# An antibody Fv against Bacillus cereus group sigma-70

The target is RNA polymerase subunit sigma-70 from the Bacillus cereus group.

Target sequence: MKPATFTETVVLYEGMIVNQIKKLGIYQDHEEYYQCGLIGLWYAYERYEEGKGSFPAYAVITVRGYILERHIISERFFVGKKMGEIACEMGMTYYQVRWIYRQALEKMRDSVKG

Starting Fv, numbered sequentially along each chain: VH: DVQLQESGPGLVKPSQSLSLTCSVTGYSITKIYFWNWIRQFPGNKLEWMGYISFDGTTSYNPSLKNRVSITRDTSKNQFFLKLNSVTAEDTARYYCTRTGGGRVYWGQGTLVTVSA VL: DIVMTQSQKFMSTSVGDRVSITCKASQNINSSLAWYQQKPGQSPKLLIYSADIRATGVPDRFTGSGSGTDFTLTINNMKSEDLADYFCQQLNSLPYTFGAGTKLELK

Backbone model:
């Protein structure tokens, strides 16, 4: 069951957000990645429907996705790594990294269209 | 970077209320973090007193038996501690902190002495 | 309330030593543990959060370990600037609680 308020949700799940950042090997810009994880947690909190599965599982998947998108964009644009290099370092397939990268680009393109 | 600074009277008489202000710069208290009061007694023991969250929700240490309240003024980017019915046992260095994501930022601390 | 126990109030050490400070929680706190260093006249400084993640600017001679109930802060190659009080804090459950501290002193 999801908690009654988002503040309660943050208290209960902030440890999970930090753990997702750690599992992905991210140790720079921690505050920025935590904020990305919180956006993911907010999205999960707002979109969760009772009876469609476990809120904890939905929250984890959603938070991880937001952190991954931010990290892959950073590694690609700021650091200049190729997607194969990113995939190797993260223990992911090239296909997984490419898919996440395209999702992040679509979000960036849509926010610029204004 | 975020900075926190405590202010208030350093001397309070028994049975009165202790009131402190935390002035925050470099980050809005309404964004995403938790804004806490922590005190350190003579002998170095630390006690978490409570927080006010980014959305104004509060939580308090039950050990303070409802003597504590934490409020904020979002227009000044400040939050406040009020502790009622103080005794000499409330003499401590009072800190404000920001928590969230495992990280903690501390103010400088302000000494409050409760004495007749 | 979760009680955090630092069984050694004082530890005598020498420069260059490996020092281990322990902290035990009265119930499972997962990895929601912070370590602080405090020098006289200063506020506590965060060293380690989430049990084993070094805060920005903390030298790599500081290492946190453990999960569940048993946690350790290890200082490898102890330096004179590391003489301080060390506190643990659990951030798993309200109210947040601290250990009583361990003071490192020169032998």
């Amino acid at each position: 069951m999801k908690p009654a308020t988002f503040t309660e949700t943050v208290v209960l799940y902030e440890g999970m957000i930090v753990n997702q950042i750690k599992k992905l090997g991210i140790y720079q810009d921690h505050e920025e990645y935590y904020q990305c994880g919180l956006i993911g947690l907010w999205y999960a909190y707002e979109r969760y429907e009772e009876g469609k599965g476990s809120f904890p599982a939905y929250a984890v998947i959603t938070v991880r996705g937001y952190i991954l998108e931010r990290h892959i964009i950073s590694e690609r644009f700021f650091v200049g790594k190729k997607m194969g290099e990113i995939a190797c370092e993260m223990g992911m397939t090239y296909y997984q990294v490419r898919w996440i990268y395209r999702q992040a680009l679509e979000k960036m393109r849509d926010s610029v269209k204004g | 970077d975020v900075q926190l600074q405590e202010s208030g009277p350093g001397l309070v008489k028994p049975s009165q209320s202790l009131s402190l202000t935390c002035s925050v710069t470099g980050y809005s208290i309404t964004k995403i973090y938790f804004w806490n009061w922590i005190r350190q007694f003579p002998g170095n023991k630390l006690e978490w007193m409570g927080y006010i969250s980014f959305d104004g929700t509060t939580s308090y240490n039950p050990s303070l038996k409802n003597r504590v309240s934490i409020t904020r003024d979002t227009s000044k980017n400040q939050f406040f501690l009020k502790l009622n019915s103080v005794t000499a046992e409330d003499t401590a260095r009072y800190y404000c902190t920001r928590t969230g994501g495992g990280r903690v930022y501390w103010g400088q601390g302000t000494l409050v002495t409760v004495s007749a | 309330d979760i009680v955090m126990t630092q069984s050694q109030k004082f530890m005598s050490t020498s420069v260059g030593d490996r020092v281990s400070i322990t902290c035990k929680a009265s119930q499972n706190i997962n990895s929601s543990l912070a370590w602080y260093q405090q020098k006289p006249g200063q506020s506590p400084k965060l060293l380690i959060y989430s049990a084993d993640i070094r805060a920005t600017g903390v030298p790599d001679r500081f290492t946190g370990s453990g999960s569940g109930t048993d946690f350790t802060l290890t200082i490898n190659n102890m330096k004179s600037e590391d003489l301080a009080d060390y506190f643990c804090q659990q951030l798993n459950s309200l109210p947040y609680t601290f250990g009583a501290g361990t003071k490192l002193e020169l032998k």

All structures and changes in binding described here are computed, not measured.

## Heavy CDR-H3 and CDR-H2

The first variant is heavy G100D+R103K. Heavy G100 grazes target E14 and Y34, and heavy R103 grazes target H30. Against the starting design, our first reference, the prediction is far worse. No reliable pose emerges, though an aspartate beside target E14 could suffer charge repulsion.

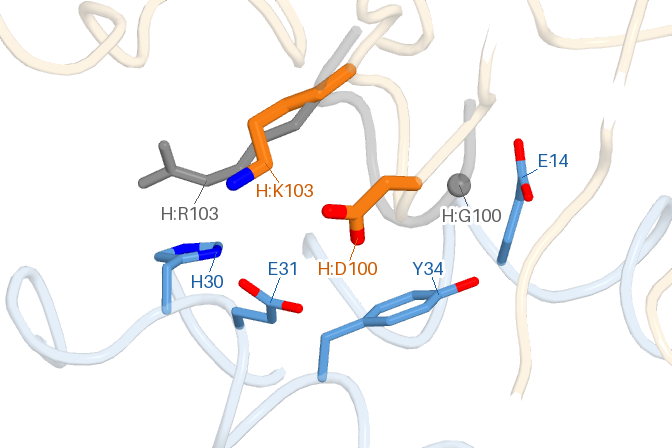
Heavy G100D+R103K near target E14, H30, E31 and Y34, with old side chains gray, new ones orange and target residues blue. Only one of the repeated predictions is pictured each time, with dashes for its possible hydrogen bonds; the text follows the consensus of the predictions, so the two can differ.

In heavy S53Q+F54W, the serine only brushes target T7, while the phenylalanine packs against target F6 and V10. The variant is predicted to bind far less strongly than the reference. Its placement is uncertain; two larger side chains may overcrowd this patch.

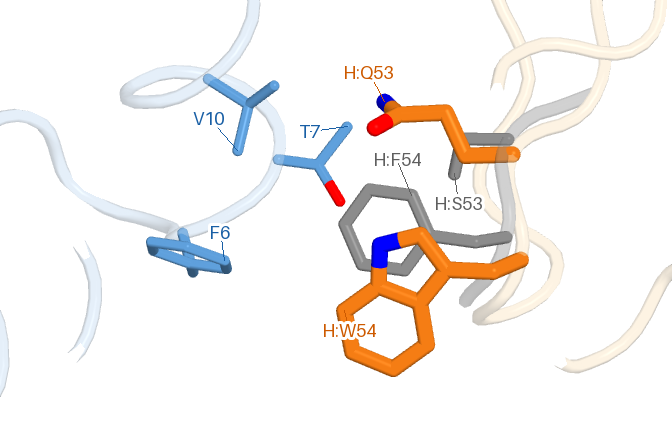
Heavy S53Q+F54W, laid onto the reference pose, with target F6, T7 and V10.

## Around target K22 and G15

Next comes light S31E+I53L. Light S31 has no steady contact, and light I53 rests against target K22. Affinity probably rises, and this variant becomes the reference. Light E31 forms a salt bridge with target K22, while light L53 keeps the packing. A second acid for this lysine, alongside light D52, is a plausible reason, though neither replacement is tested alone.

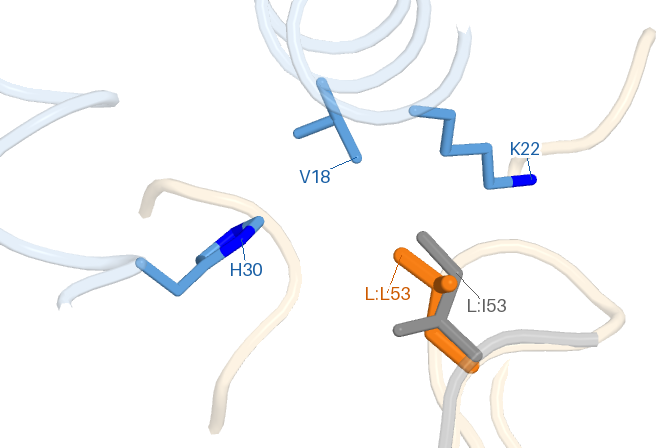
Light I53L beside target V18, K22 and H30.

Heavy V104T + light S32N replaces a valine with no steady contact and a serine that skims target G15. With these introduced, predicted binding improves, and both are carried forward. Neither position gains a contact, but heavy Y33 recovers its hydrogen bond and packing with target E31, and light S50 gains a hydrogen bond to target K22. The benefit may be indirect.

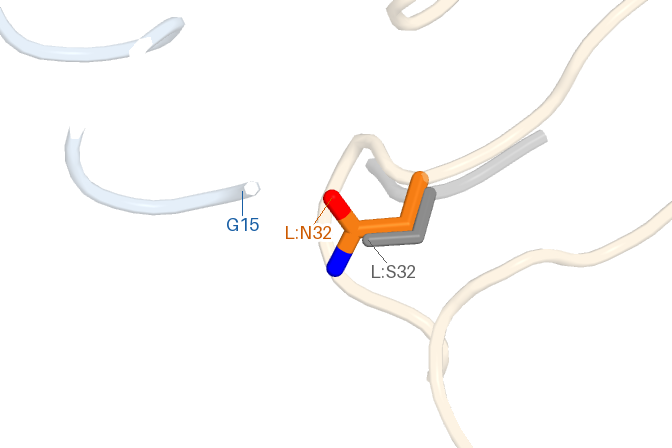
Light S32N beside target G15.

## The CDR-H3 glycines and surrounding loops

Heavy G100I+G102T replaces two glycines, the first close to target E14 and Y34, the second just reaching target V18. This binder is modelled as binding much more weakly than the reference, without a dependable pose. Branched side chains may deny the loop the close approach or backbone shape that glycine allows.

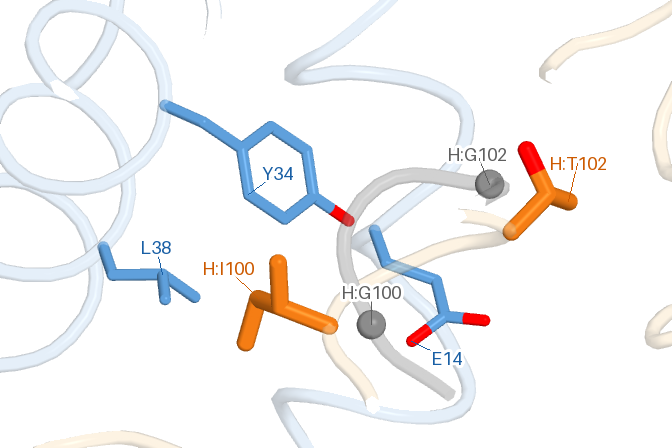
Heavy G100I+G102T with target E14, Y34 and L38.

Heavy D55E+G102A + light S50Y spans three loops. Heavy D55 hydrogen-bonds to target T7, heavy G102 grazes target V18, and light S50 makes backbone and side-chain hydrogen bonds with target K22. As a result of the replacements, predicted affinity decreases sharply. The pose is unresolved, but added bulk at heavy 102 or light 50 could be responsible.

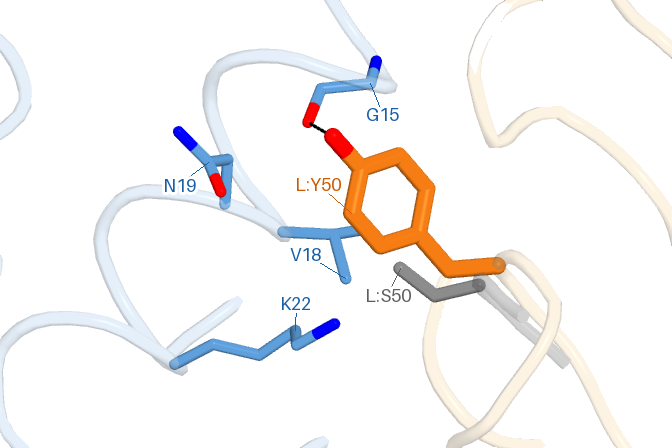
Light S50Y among target G15, V18, N19 and K22.

In heavy Y33F+G100E, the tyrosine hydrogen-bonds to target E31 and packs against target E31 and Y34, while the glycine lies near target E14 and Y34. The prediction is worse than for the reference. Heavy F33, lacking the hydroxyl, merely brushes target Q35. Heavy E100 packs against target Y34 and hydrogen-bonds to target Q35, but brings its negative charge close to target E31. Heavy R98 loses its salt bridge to that glutamate, and heavy I32 its packing with target Q35. Disruption around target E31 probably outweighs the new contacts.

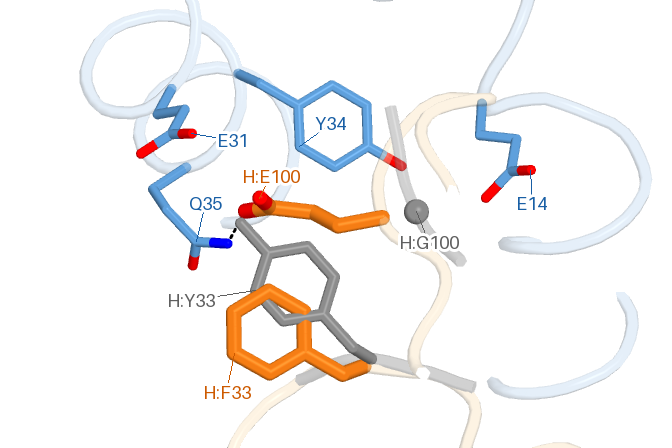
Heavy Y33F+G100E with target E14, E31, Y34 and Q35.

Heavy I32M+G102H replaces the isoleucine lying against target Q35 and L38 and the glycine near target V18. The variant is expected to bind far less strongly, and cannot be placed with confidence. Threonine, alanine and histidine at heavy 102 all accompany large losses, suggesting a need for glycine, although other replacements are always present.

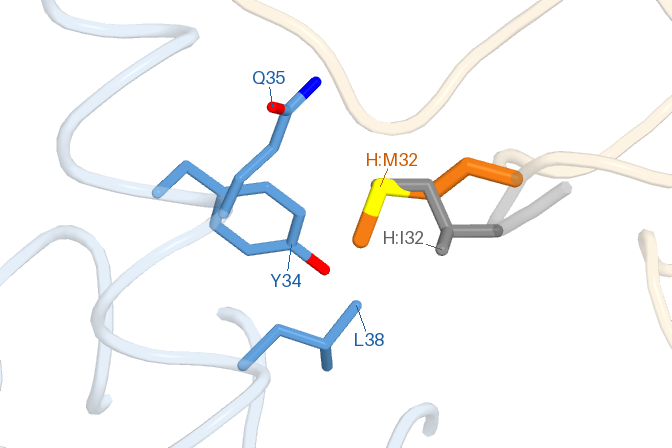
Heavy I32M, laid onto the reference pose, with target Y34, Q35 and L38.

Heavy I32G+T57L+G100R alters the same isoleucine, the threonine packed against target T7, and the glycine beside target E14 and Y34. Affinity probably sinks far below the reference, and no trustworthy pose results. Glycine at heavy 32 removes a packing side chain. At heavy 100, acidic, hydrophobic and basic residues all appear in losing variants, so size or backbone shape may matter more than charge.

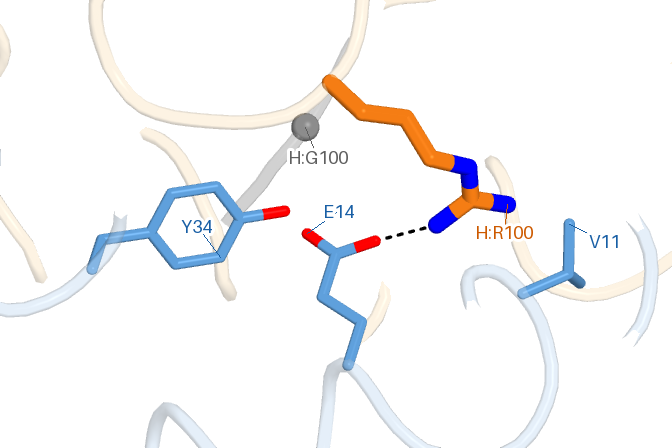
Heavy G100R near target V11, E14 and Y34.

## Contacts with target E31 and T7

Heavy Y33R + light N32D replaces the tyrosine that contacts target E31 and Y34 and the asparagine skimming target G15. When they enter the reference, predicted binding declines steeply, leaving no credible pose. Arginine could in principle pair with target E31, but may not reproduce the ring's fit; the new aspartate could also contribute.

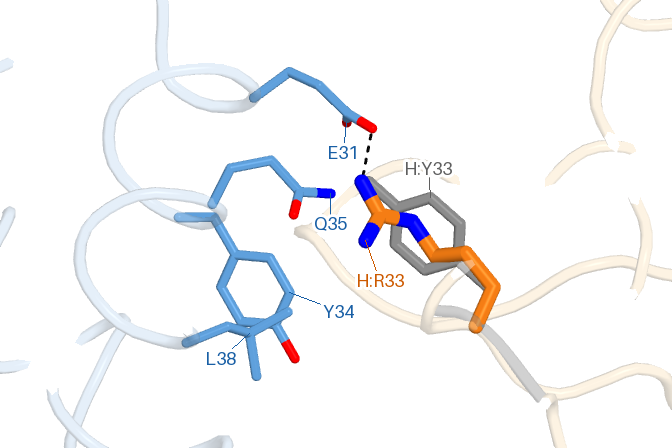
Heavy Y33R with target E31, Y34, Q35 and L38.

Heavy F54R+T57V + light L94I changes residues that pack against target F6, T7 and V11, respectively. This binder is predicted to bind far more weakly than the reference. The model settles on no pose, but a charged arginine seems a poor substitute for phenylalanine on a hydrophobic patch.

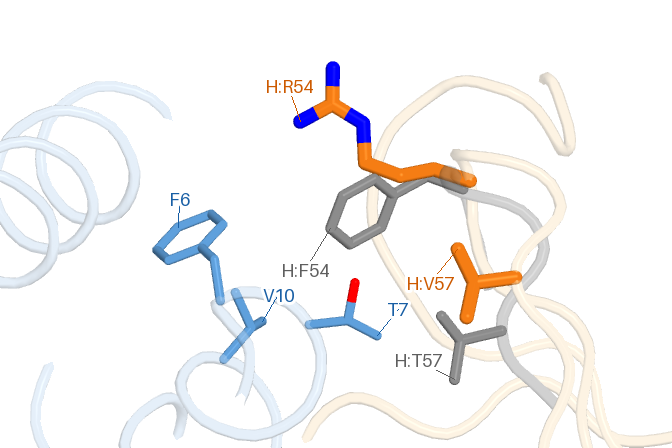
Heavy F54R+T57V with target F6, T7 and V10.

In heavy K31Q+D55E+T57L, the lysine has no steady contact, the aspartate hydrogen-bonds to target T7, and the threonine packs against that same residue. Computed affinity increases, making this the reference. Heavy Q31 stays out of steady contact, heavy E55 hydrogen-bonds to both backbone and side chain of target T7, and heavy L57 covers target T5 and T7. Heavy Y51 and S53 also pack against target T7, the serine adding a hydrogen bond. Longer side chains plausibly help enclose this threonine. Heavy D55E and T57L each appeared in a losing variant, so those losses probably arose from their companions.

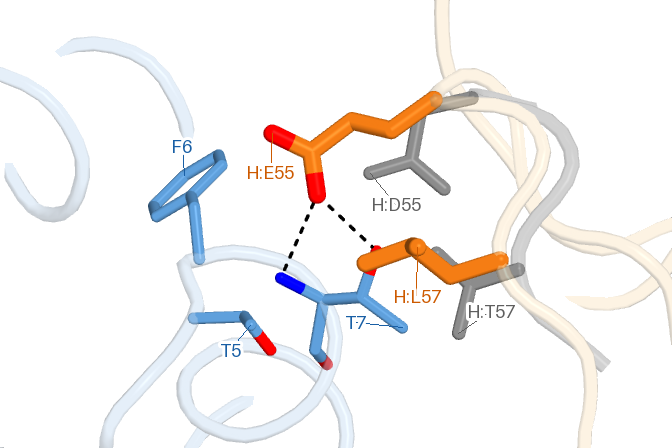
Heavy D55E+T57L with target T5, F6 and T7.

Heavy I32L+S53H replaces the isoleucine against target Q35 and L38 and the serine now bonded to target T7. Relative to the reference, the prediction is far worse, with no convincing pose. Histidine, like glutamine earlier, may be too large at heavy 53, and leucine may not match isoleucine's shape.

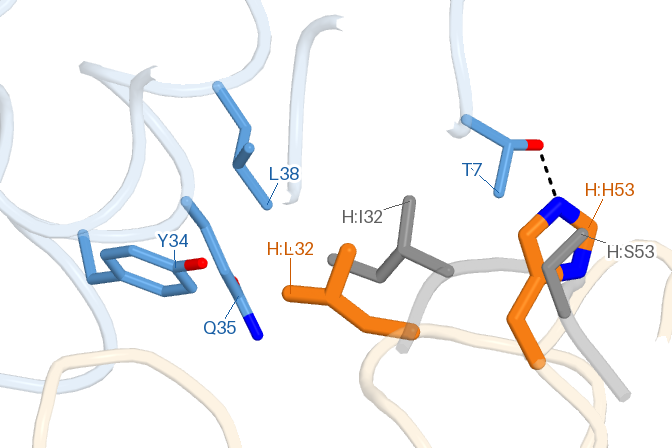
Heavy I32L+S53H with target T7, Y34, Q35 and L38.

## Heavy Y33 and the light CDR-L2 region

In heavy Y33W + light S50Q, the tyrosine hydrogen-bonds to target E31 and packs against target Y34, while the serine hydrogen-bonds to target K22. The variant is predicted to bind less strongly than the reference. Heavy W33 packs against target E31 and Y34 without the hydrogen bond. Light Q50 reaches target V18 but keeps only the backbone bond with target K22. Extra packing apparently fails to repay the lost hydroxyls.

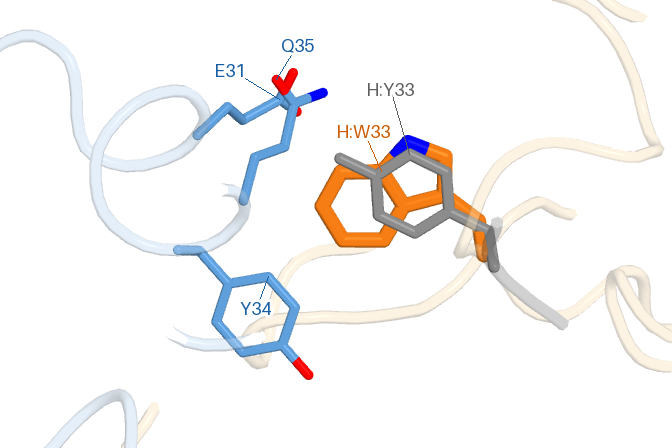
Heavy Y33W with target E31, Y34 and Q35.

Light Y49N+S50E replaces a framework tyrosine hydrogen-bonded to target H30 and the serine bonded to target K22. Affinity probably falls well below the reference, and the pose is uncertain. Asparagine may be too short to reach target H30, and glutamate, despite its complementary charge, may not fit where serine does.

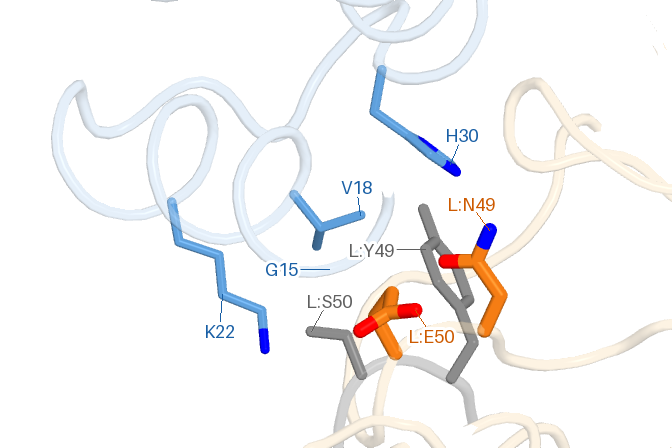
Light Y49N+S50E with target G15, V18, K22 and H30.

## The whole interface

The best design carries heavy K31Q+D55E+T57L+V104T and light S31E+S32N+I53L. It is predicted to bind far better than the start, with moderate confidence in its interface.

Final sequence: VH: DVQLQESGPGLVKPSQSLSLTCSVTGYSITQIYFWNWIRQFPGNKLEWMGYISFEGLTSYNPSLKNRVSITRDTSKNQFFLKLNSVTAEDTARYYCTRTGGGRTYWGQGTLVTVSA VL: DIVMTQSQKFMSTSVGDRVSITCKASQNINENLAWYQQKPGQSPKLLIYSADLRATGVPDRFTGSGSGTDFTLTINNMKSEDLADYFCQQLNSLPYTFGAGTKLELK

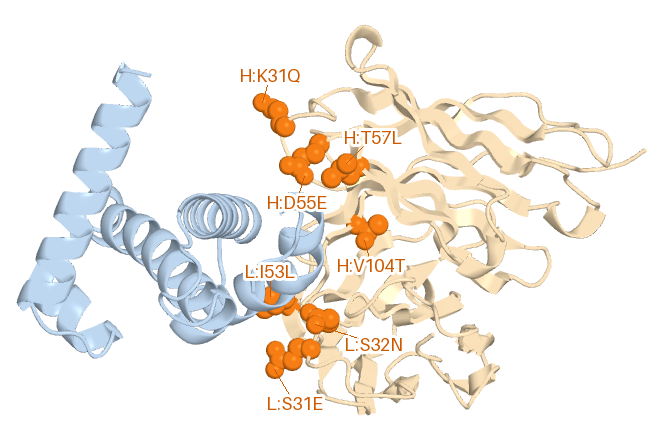
The final complex, with the target pale blue, the binder pale orange and side chains differing from the start as orange spheres.

Because replacements always come in groups, single-position preferences remain inferences. Around target T7, the predictions favor a small hydroxyl at heavy 53, glutamate at heavy 55 and leucine at heavy 57. Target F6, V10 and V11 take hydrophobic cover from heavy F34, Y51 and F54 and light L94, as target Q35 and L38 do from heavy I32.

Target E31 is served by the hydroxyls of heavy Y33 and Y105 and the charge of heavy R98. Target K22 suits acids at light 31 and 52, serine at light 50 and aliphatic packing at light 53, while light Y49 hydrogen-bonds to target H30. Heavy G101 meets target E14 and Y34 through backbone hydrogen bonds.

The predictions favor keeping its neighbors, heavy 100 and 102, as glycine. They disfavor bulk at heavy 53 or light 50, acids near target E14 and E31, and replacing heavy I32, Y33 or F54, even with similar residues.